Client: Which surface of the target does the binder cover?

Consultant: A patch of a Spiroplasma GNAT family acetyltransferase, comprising a hydrophobic helix face edged by lysines and neighbouring acidic loops. All structures and outcomes here are computed rather than measured.

Client: The target sequence is: MEGINFRAVFNVDNKLFFDALLVRKKVFVDEQNVDITEEIDDFDDKAYHVVGYLLNEAVCCARIYSNDNKWYWGRIAVLGKYRGKKIGNKLMDFLKDFSKKELSLHEVYIHAQNYAVNFYEKNGFKKISDVYMDTNIEHVDMKLLIENED

The starting minibinder, our first parent sequence, is: MKEKFRIFIVKEGDDFEVFLKINRDVSPEERSEIIQLFNRVQDFSFTVNSYEKLEEFVEEVFKLQ

Predicted complex (target, then binder):
């Protein structure tokens, strides 16, 4: 199995963010019908963007950003042809490690699409809200506690 | 005042994908105008395969602002 390499870069003026946009377009815009004029938002300017690469191909992405003194993971996507290959779990491992070691975070939040709740629970997240609608897709908020050394 | 919108032009193979970010502070009227501009850009059928065509594409985006 080819190894996947994860990289993270802060802000939007870089090639890694452009690679993330291509993944986000394919998954959120093309597959899920998210409005392309709403897909990029103001949090992108102040986020760490994460992309996973197989060789030189961007196959998954995420972002890590702060809002109201809470830290979130968002825009979590794996290209359709690479699903079912544990890439999502490897992305979760990288996000946990980066959040702990680079950002010294004790907890993170997500606005999870409801269909993916079981995946996030297996990665340590717990539900913290009821199901709600956003962009015509069911969501639930979830939280992960990150163990840090005092 | 912050920038009102940003356009990203991202190369994918021999083509370019165009993305739009509109700042939250933009008025509803101005947001509508920016979206109309972006939609006109999206309606153009461009195959960008040279620096000359890339320059033409950028100029068309500027004219529509």
């Amino acid at each position: 199995m080819e190894g996947i390499n994860f990289r993270a870069v802060f802000n939007v003026d870089n090639k890694l963010f452009f690679d993330a946009l291509l993944v986000r377009k394919k998954v959120f815009v093309d597959e899920q019908n998210v409005d392309i004029t709403e897909e990029i938002d103001d949090f992108d300017d102040k986020a760490y963007h994460v992309v996973g690469y197989l060789l030189n191909e961007a196959v998954c992405c995420a972002r890590i950003y702060s809002n109201d003194n809470k830290w979130y993971w968002g825009r979590i996507a794996v290209l359709g042809k690479y699903r079912g290959k544990k890439i999502g779990n490897k992305l979760m491992d990288f996000l946990k490690d980066f959040s702990k070691k680079e950002l010294s975070l004790h907890e993170v939040y997500i606005h999870a699409q409801n269909y993916a709740v079981n995946f996030y629970e297996k990665n340590g997240f717990k539900k913290i809200s009821d199901v709600y609608m956003d962009t015509n897709i069911e969501h639930v908020d979830m939280k992960l506690l990150i163990e840090n050394e005092d | 005042m912050k920038e009102k919108f940003r356009i990203f032009i991202v190369k994918e193979g021999d083509d370019f994908e165009v993305f739009l970010k509109i700042n939250r502070d933009v008025s509803p009227e101005e947001r509508s105008e920016i979206i109309q501009l972006f939609n006109r850009v999206q309606d153009f059928s461009f195959t960008v395969n040279s620096y000359e065509k890339l320059e033409e594409f950028v100029e068309e985006v500027f004219k529509l602002q």

The first trial changes binder phenylalanine 38 to methionine, at a helix position against target Ile36 and Thr37. Does predicted binding drop?

Consultant: Yes, it drops, and no reliable bound arrangement emerges. A flexible chain may cover this loop less well than a flat ring.

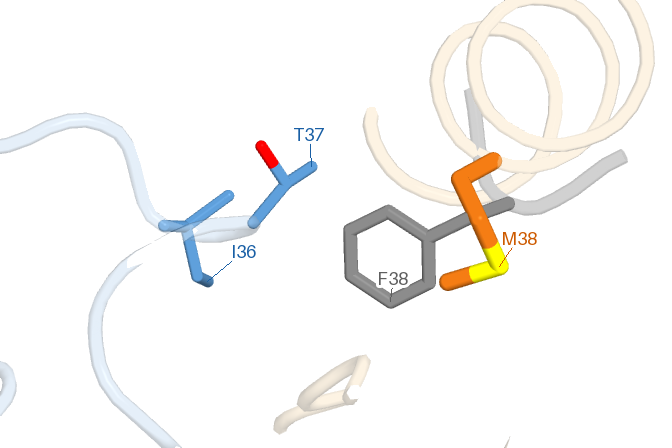
Phenylalanine 38 to methionine near target Ile36 and Thr37, with the old side chain gray, the new orange and target residues blue. The close-ups each come from a single predicted structure, whose polar contacts are dashed; the text goes by what most predictions agree on, which may be fewer bonds.

Client: Binder Arg6, on the first strand, forms a salt bridge with target Asp13. Is arginine 6 to histidine better, worse or equivalent?

Consultant: Predicted worse, with the binder's placement uncertain. Histidine, shorter and mostly neutral, probably cannot sustain the bridge.

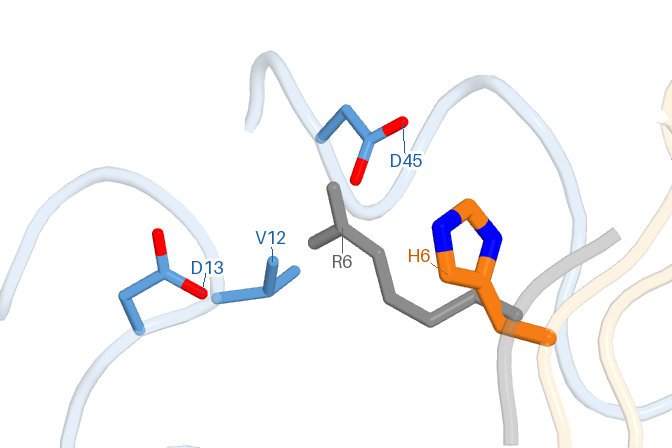
Arginine 6 to histidine near target Val12, Asp13 and Asp45.

Client: Binder Arg24, in a loop, touches target Asp42 and makes a backbone hydrogen bond there. Does arginine 24 to lysine improve affinity?

Consultant: No, predicted affinity is about equal. Lysine loses the hydrogen bond but still touches Asp42, and retaining positive charge may suffice.

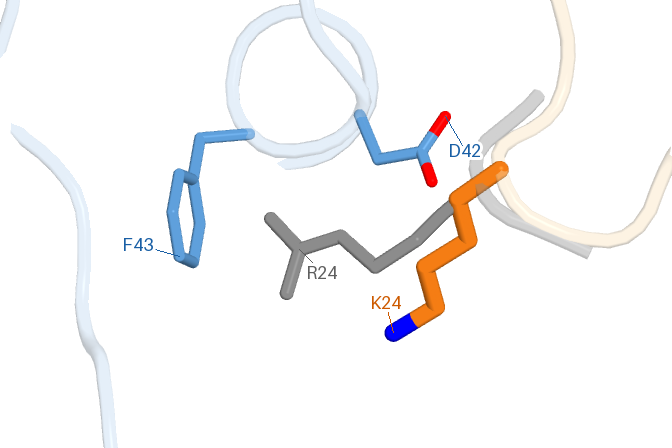
Arginine 24 to lysine near target Asp42 and Phe43.

Client: On the binder's first helix, Arg31 pairs with target Glu38, and Ile35 touches target Thr37. Does binding fall with arginine 31 to lysine plus isoleucine 35 to valine?

Consultant: No, it holds steady in the prediction. Both contacts survive, presumably because each replacement preserves the original chemistry.

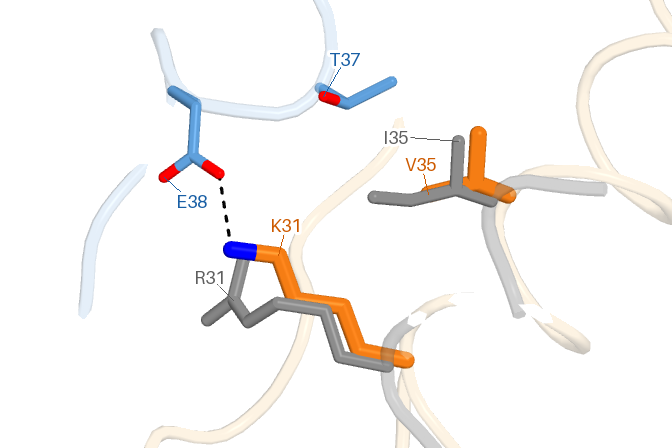
Arginine 31 to lysine and isoleucine 35 to valine near target Thr37 and Glu38.

Client: Binder Phe8, on the first strand, nestles among target Val12, Phe17, Phe18, Leu21 and Ile40. How does phenylalanine 8 to leucine fare, again with isoleucine 35 to valine beside target Thr37?

Consultant: A worse binder is predicted, without a dependable complex. Valine was tolerated in the previous pair, so I suspect leucine underfills the hydrophobic patch, though it is not tried alone.

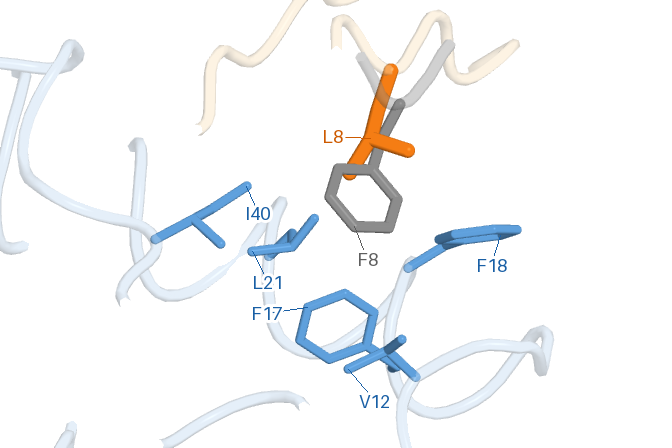
Phenylalanine 8 to leucine near target Val12, Phe17, Phe18, Leu21 and Ile40.

Client: Back at the bridge to target Asp13, does binder arginine 6 to tyrosine raise affinity?

Consultant: No, predicted affinity is poorer. Tyrosine finds no lasting partner, and binder Phe8 loses target Val12. Missing positive charge could explain both tyrosine and histidine.

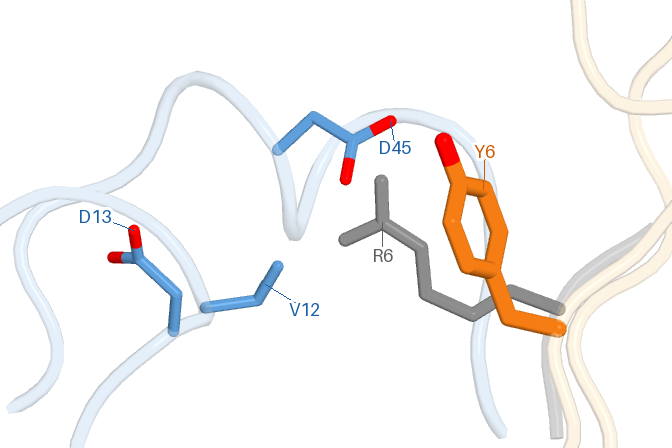
Arginine 6 to tyrosine near target Val12, Asp13 and Asp45.

Client: On the binder's second strand, Glu17 and Phe19 touch target Leu22 and Lys25; Phe19 also reaches target Leu21 and Ile40. Do glutamate 17 to lysine and phenylalanine 19 to leucine weaken binding?

Consultant: Yes, predicted binding drops sharply, leaving no trustworthy placement. Repulsion from target Lys25, reduced hydrophobic coverage, or both could be responsible.

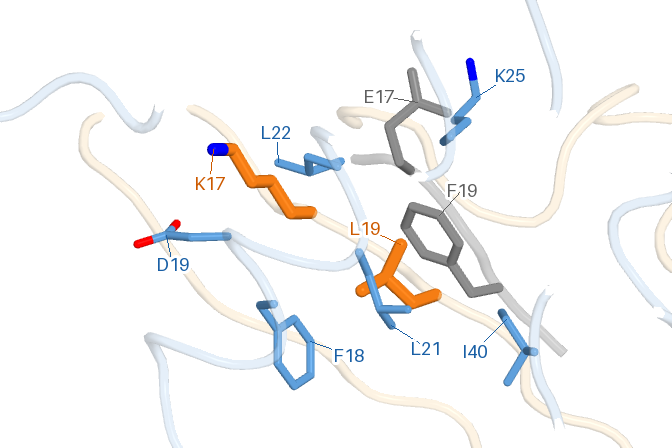
Glutamate 17 to lysine and phenylalanine 19 to leucine near target Leu21, Leu22, Lys25 and Ile40.

Client: Binder Val41, in the first helix, has no persistent target contact. How do you rate valine 41 to glutamine?

Consultant: Predicted worse, with the docking unresolved. Contacts do not explain this; perhaps a polar residue disturbs the binder's own packing.

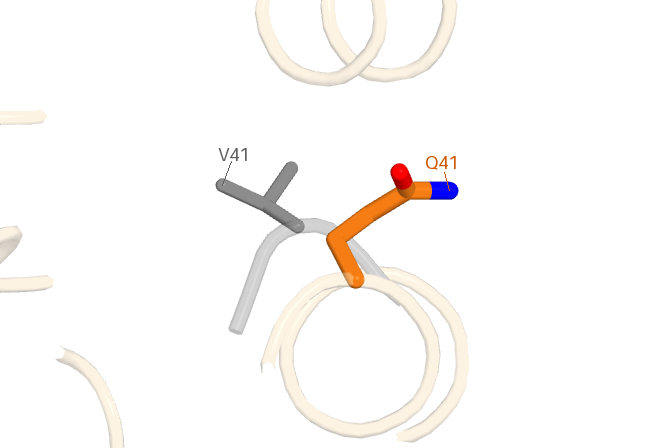
Valine 41 to glutamine, with no target residue close enough to draw.

Client: Binder Lys21, on the second strand, touches target Ile40 and Asp41 and bridges to target Asp42 and Asp45. Does lysine 21 to aspartate improve affinity, together with glutamate 17 to tyrosine beside target Leu22 and Lys25?

Consultant: No, predicted affinity is about equal. Tyrosine keeps both neighbours, while aspartate touches Ile40 but faces like charges. Possibly compensating, binder Arg6 switches from target Asp13 to Asp45, and binder Phe46 reaches target Ile36.

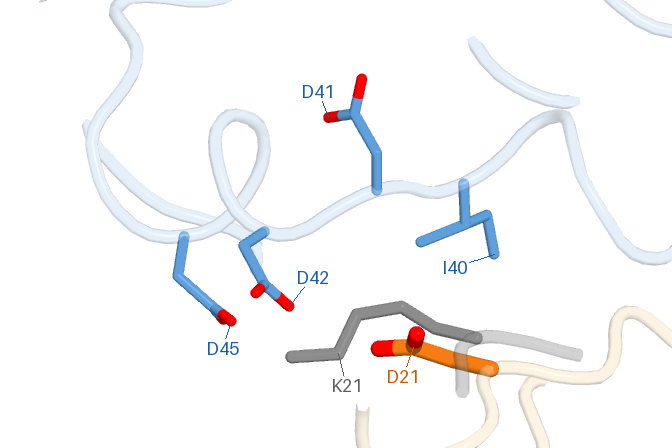
Lysine 21 to aspartate near target Ile40, Asp41, Asp42 and Asp45.

Client: Binder Asn39, in the first helix, makes no steady target contact. Does asparagine 39 to histidine lower binding?

Consultant: No, predicted binding climbs, and this becomes the parent sequence. Histidine makes no steady contact either. Binder Glu3 no longer sits near like-charged target Asp45, but that also happens in trials without gains, so the cause is unclear.

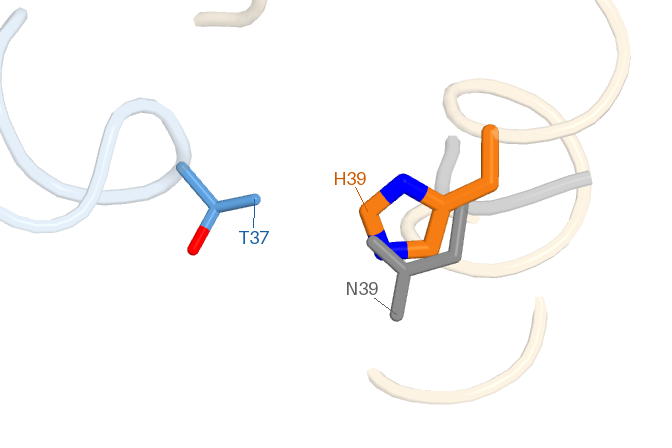
Asparagine 39 to histidine near target Thr37.

Client: On the binder's strands, Lys11 lacks a regular target partner and Leu20 touches target Thr37. What is your verdict on lysine 11 to proline with leucine 20 to isoleucine?

Consultant: A far better binder is predicted, so both enter the parent sequence. Proline grazes target Leu22, and isoleucine keeps Thr37. Target Ile36 trades binder Phe38 for Phe19, and binder Arg31 hydrogen bonds to Thr37's backbone. The strands may seat better, but neither replacement can be credited alone.

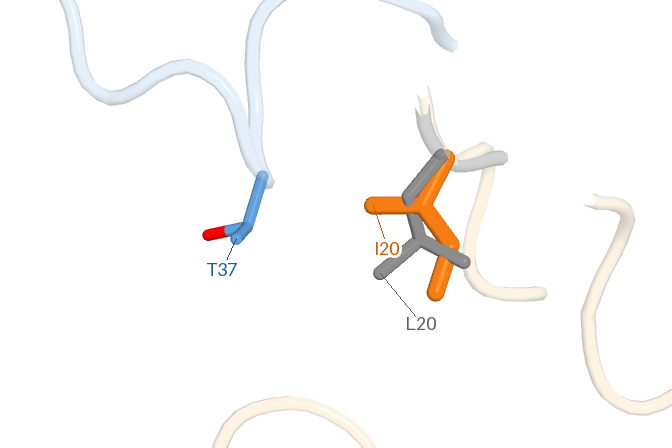
Leucine 20 to isoleucine near target Thr37.

Client: Binder Val18 brushes target Ile36, while binder Phe19 now covers target Leu21, Leu22, Lys25, Ile36 and Ile40. Do valine 18 to isoleucine and phenylalanine 19 to histidine increase affinity?

Consultant: No, predicted affinity is far poorer, and no convincing complex forms. Polar histidine plausibly suits this greasy site badly, although isoleucine may contribute.

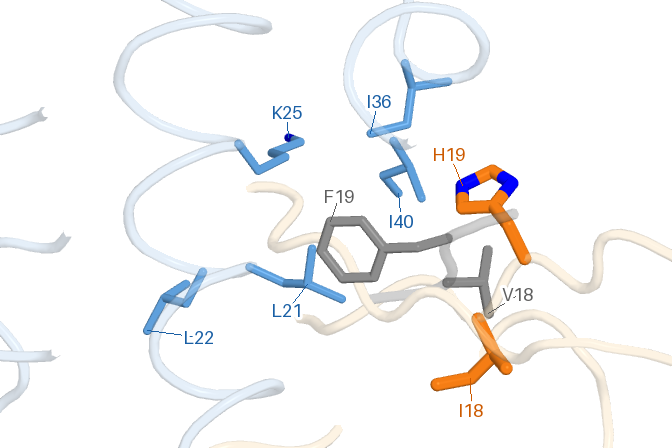
Valine 18 to isoleucine and phenylalanine 19 to histidine near target Leu21, Leu22, Lys25, Ile36 and Ile40.

Client: At that same site, does binder phenylalanine 19 to tyrosine alone reduce binding?

Consultant: Yes, predicted binding drops steeply. Tyrosine keeps target Leu21, Lys25 and Ile40 but loses Leu22 and Ile36. The site seems to accommodate even an added hydroxyl poorly.

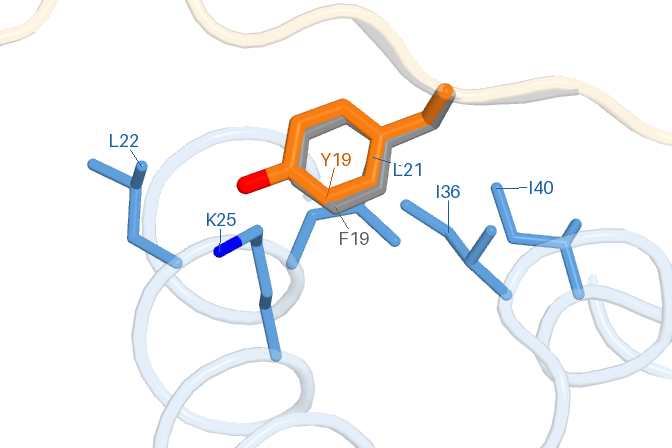
Phenylalanine 19 to tyrosine near target Leu21, Leu22, Lys25, Ile36 and Ile40.

Client: Binder Arg6 still pairs with target Asp13. Is arginine 6 to leucine better, worse or equivalent?

Consultant: Predicted far worse. Leucine holds no target contact, and binder Arg31 loses its hydrogen bond. Histidine, tyrosine and leucine together suggest that a long, positive side chain matters here.

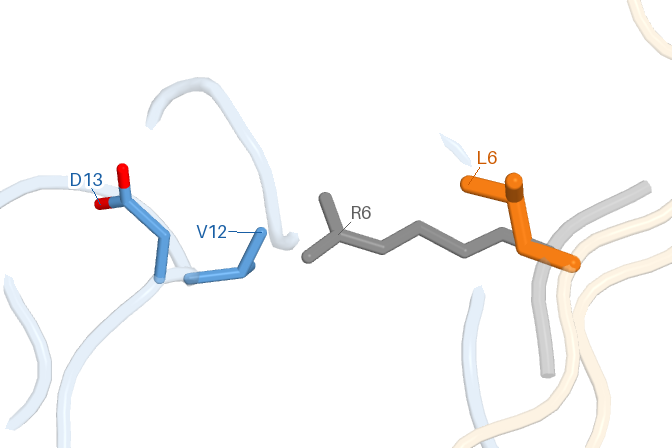
Arginine 6 to leucine near target Val12 and Asp13.

Client: Binder Ile35 rests on target Thr37. Does isoleucine 35 to histidine give higher affinity?

Consultant: No, predicted affinity is much poorer. Histidine adds a hydrogen bond to Thr37, but binder Arg31 loses its own, and binder Arg6 loses target Asp13. The ring may shift the binder, costing more than it adds.

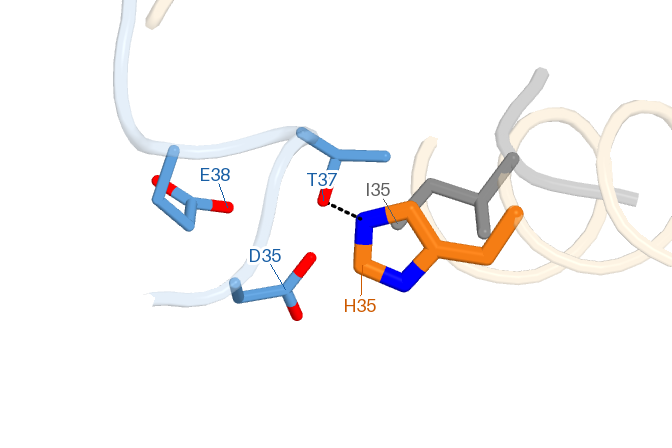
Isoleucine 35 to histidine near target Asp35, Thr37 and Glu38.

Client: Binder Lys21 touches target Ile40 and Asp41 and pairs with target Asp42 and Asp45. Does binding drop with lysine 21 to phenylalanine?

Consultant: No, it climbs in the prediction, giving a new parent sequence. The ring lies across Ile40, Asp41 and Asp42, and binder Met1 gains a backbone hydrogen bond with Asp45, though binder Phe19 loses Ile40. Broad packing may outweigh salt bridges, which often contribute little when exposed to water.

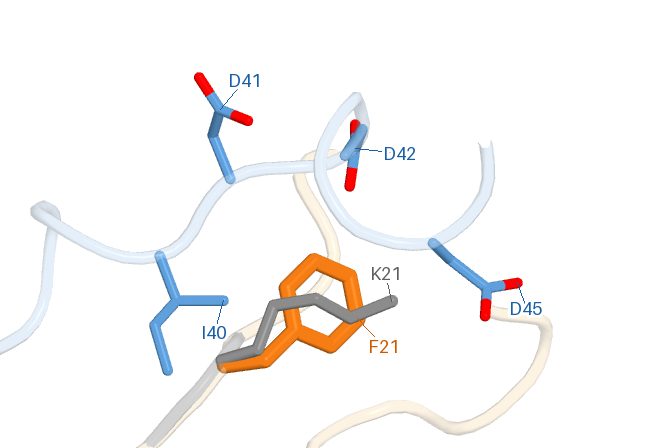
Lysine 21 to phenylalanine near target Ile40, Asp41, Asp42 and Asp45.

Client: Binder Ser32, in the first helix, has no stable target contact. How does serine 32 to lysine compare?

Consultant: Predicted equivalent, so it is not kept. Lysine also finds no partner, which probably explains the indifference.

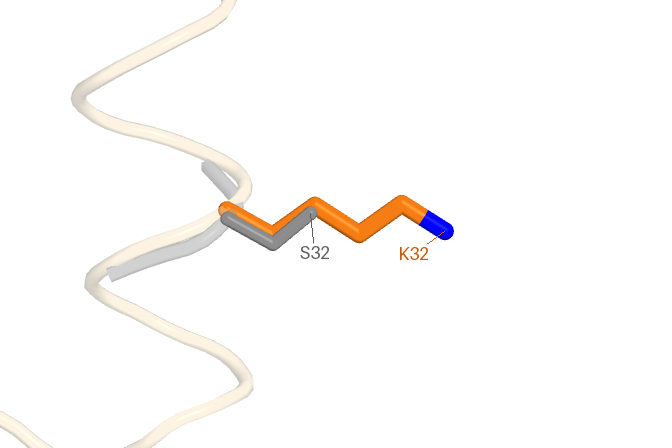
Serine 32 to lysine, with no target residue close enough to draw.

Client: Binder Phe21 covers target Ile40, Asp41 and Asp42; binder Glu56, in the second helix, has no steady contact. Do phenylalanine 21 to lysine and glutamate 56 to lysine improve affinity?

Consultant: No, predicted affinity is poorer. The bridges to target Asp42 and Asp45 return, but binder Met1 loses Asp45. This fits the earlier preference for phenylalanine, though the second replacement may also matter.

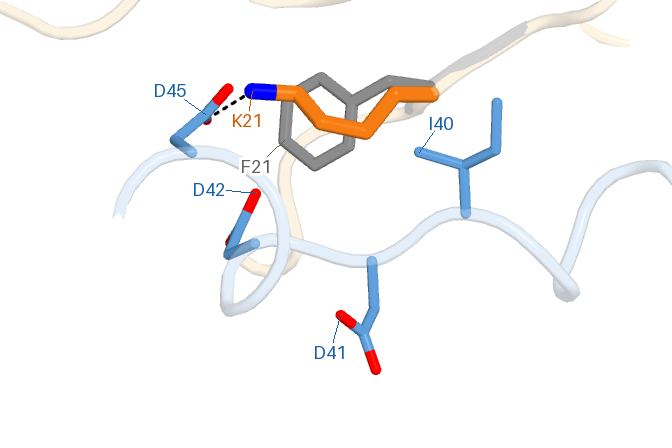
Phenylalanine 21 to lysine near target Ile40, Asp41, Asp42 and Asp45.

Client: Which design is best overall?

Consultant: The one combining lysine 11 to proline, leucine 20 to isoleucine, lysine 21 to phenylalanine and asparagine 39 to histidine. It is predicted to bind far better than the start, with a confidently modelled interface.

Its sequence is: MKEKFRIFIVPEGDDFEVFIFINRDVSPEERSEIIQLFHRVQDFSFTVNSYEKLEEFVEEVFKLQ

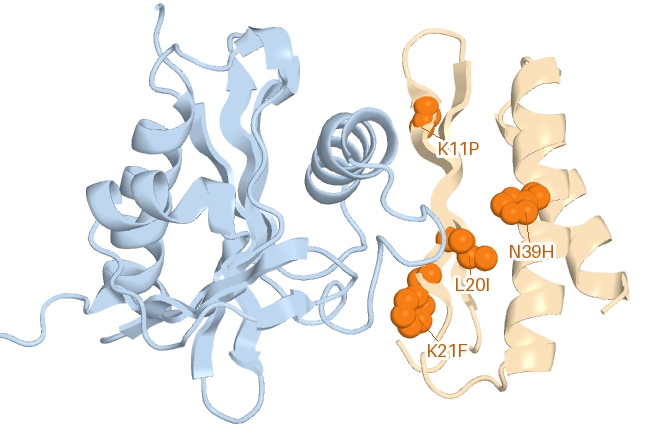
The final complex, with the target pale blue, the binder pale orange and side chains that differ from the start as orange spheres.

Client: What does this target want from a binder?

Consultant: The predictions favor phenylalanines at binder positions 8 and 19 against the hydrophobic surface around target Leu21, at 21 over target Ile40 to Asp42, and at 38 beside target Thr37. They also favor binder Arg6 facing target Asp13, and aliphatic side chains at binder positions 20 and 35 against Thr37. Binder Pro11 and His39 are worth keeping, though their roles are uncertain, and lysine appears acceptable at 24 and 31.

The predictions argue against smaller or more polar substitutes for those rings, uncharged residues at binder position 6, histidine at 35 and glutamine at 41. An extra hydrogen bond or salt bridge does not by itself promise better predicted binding.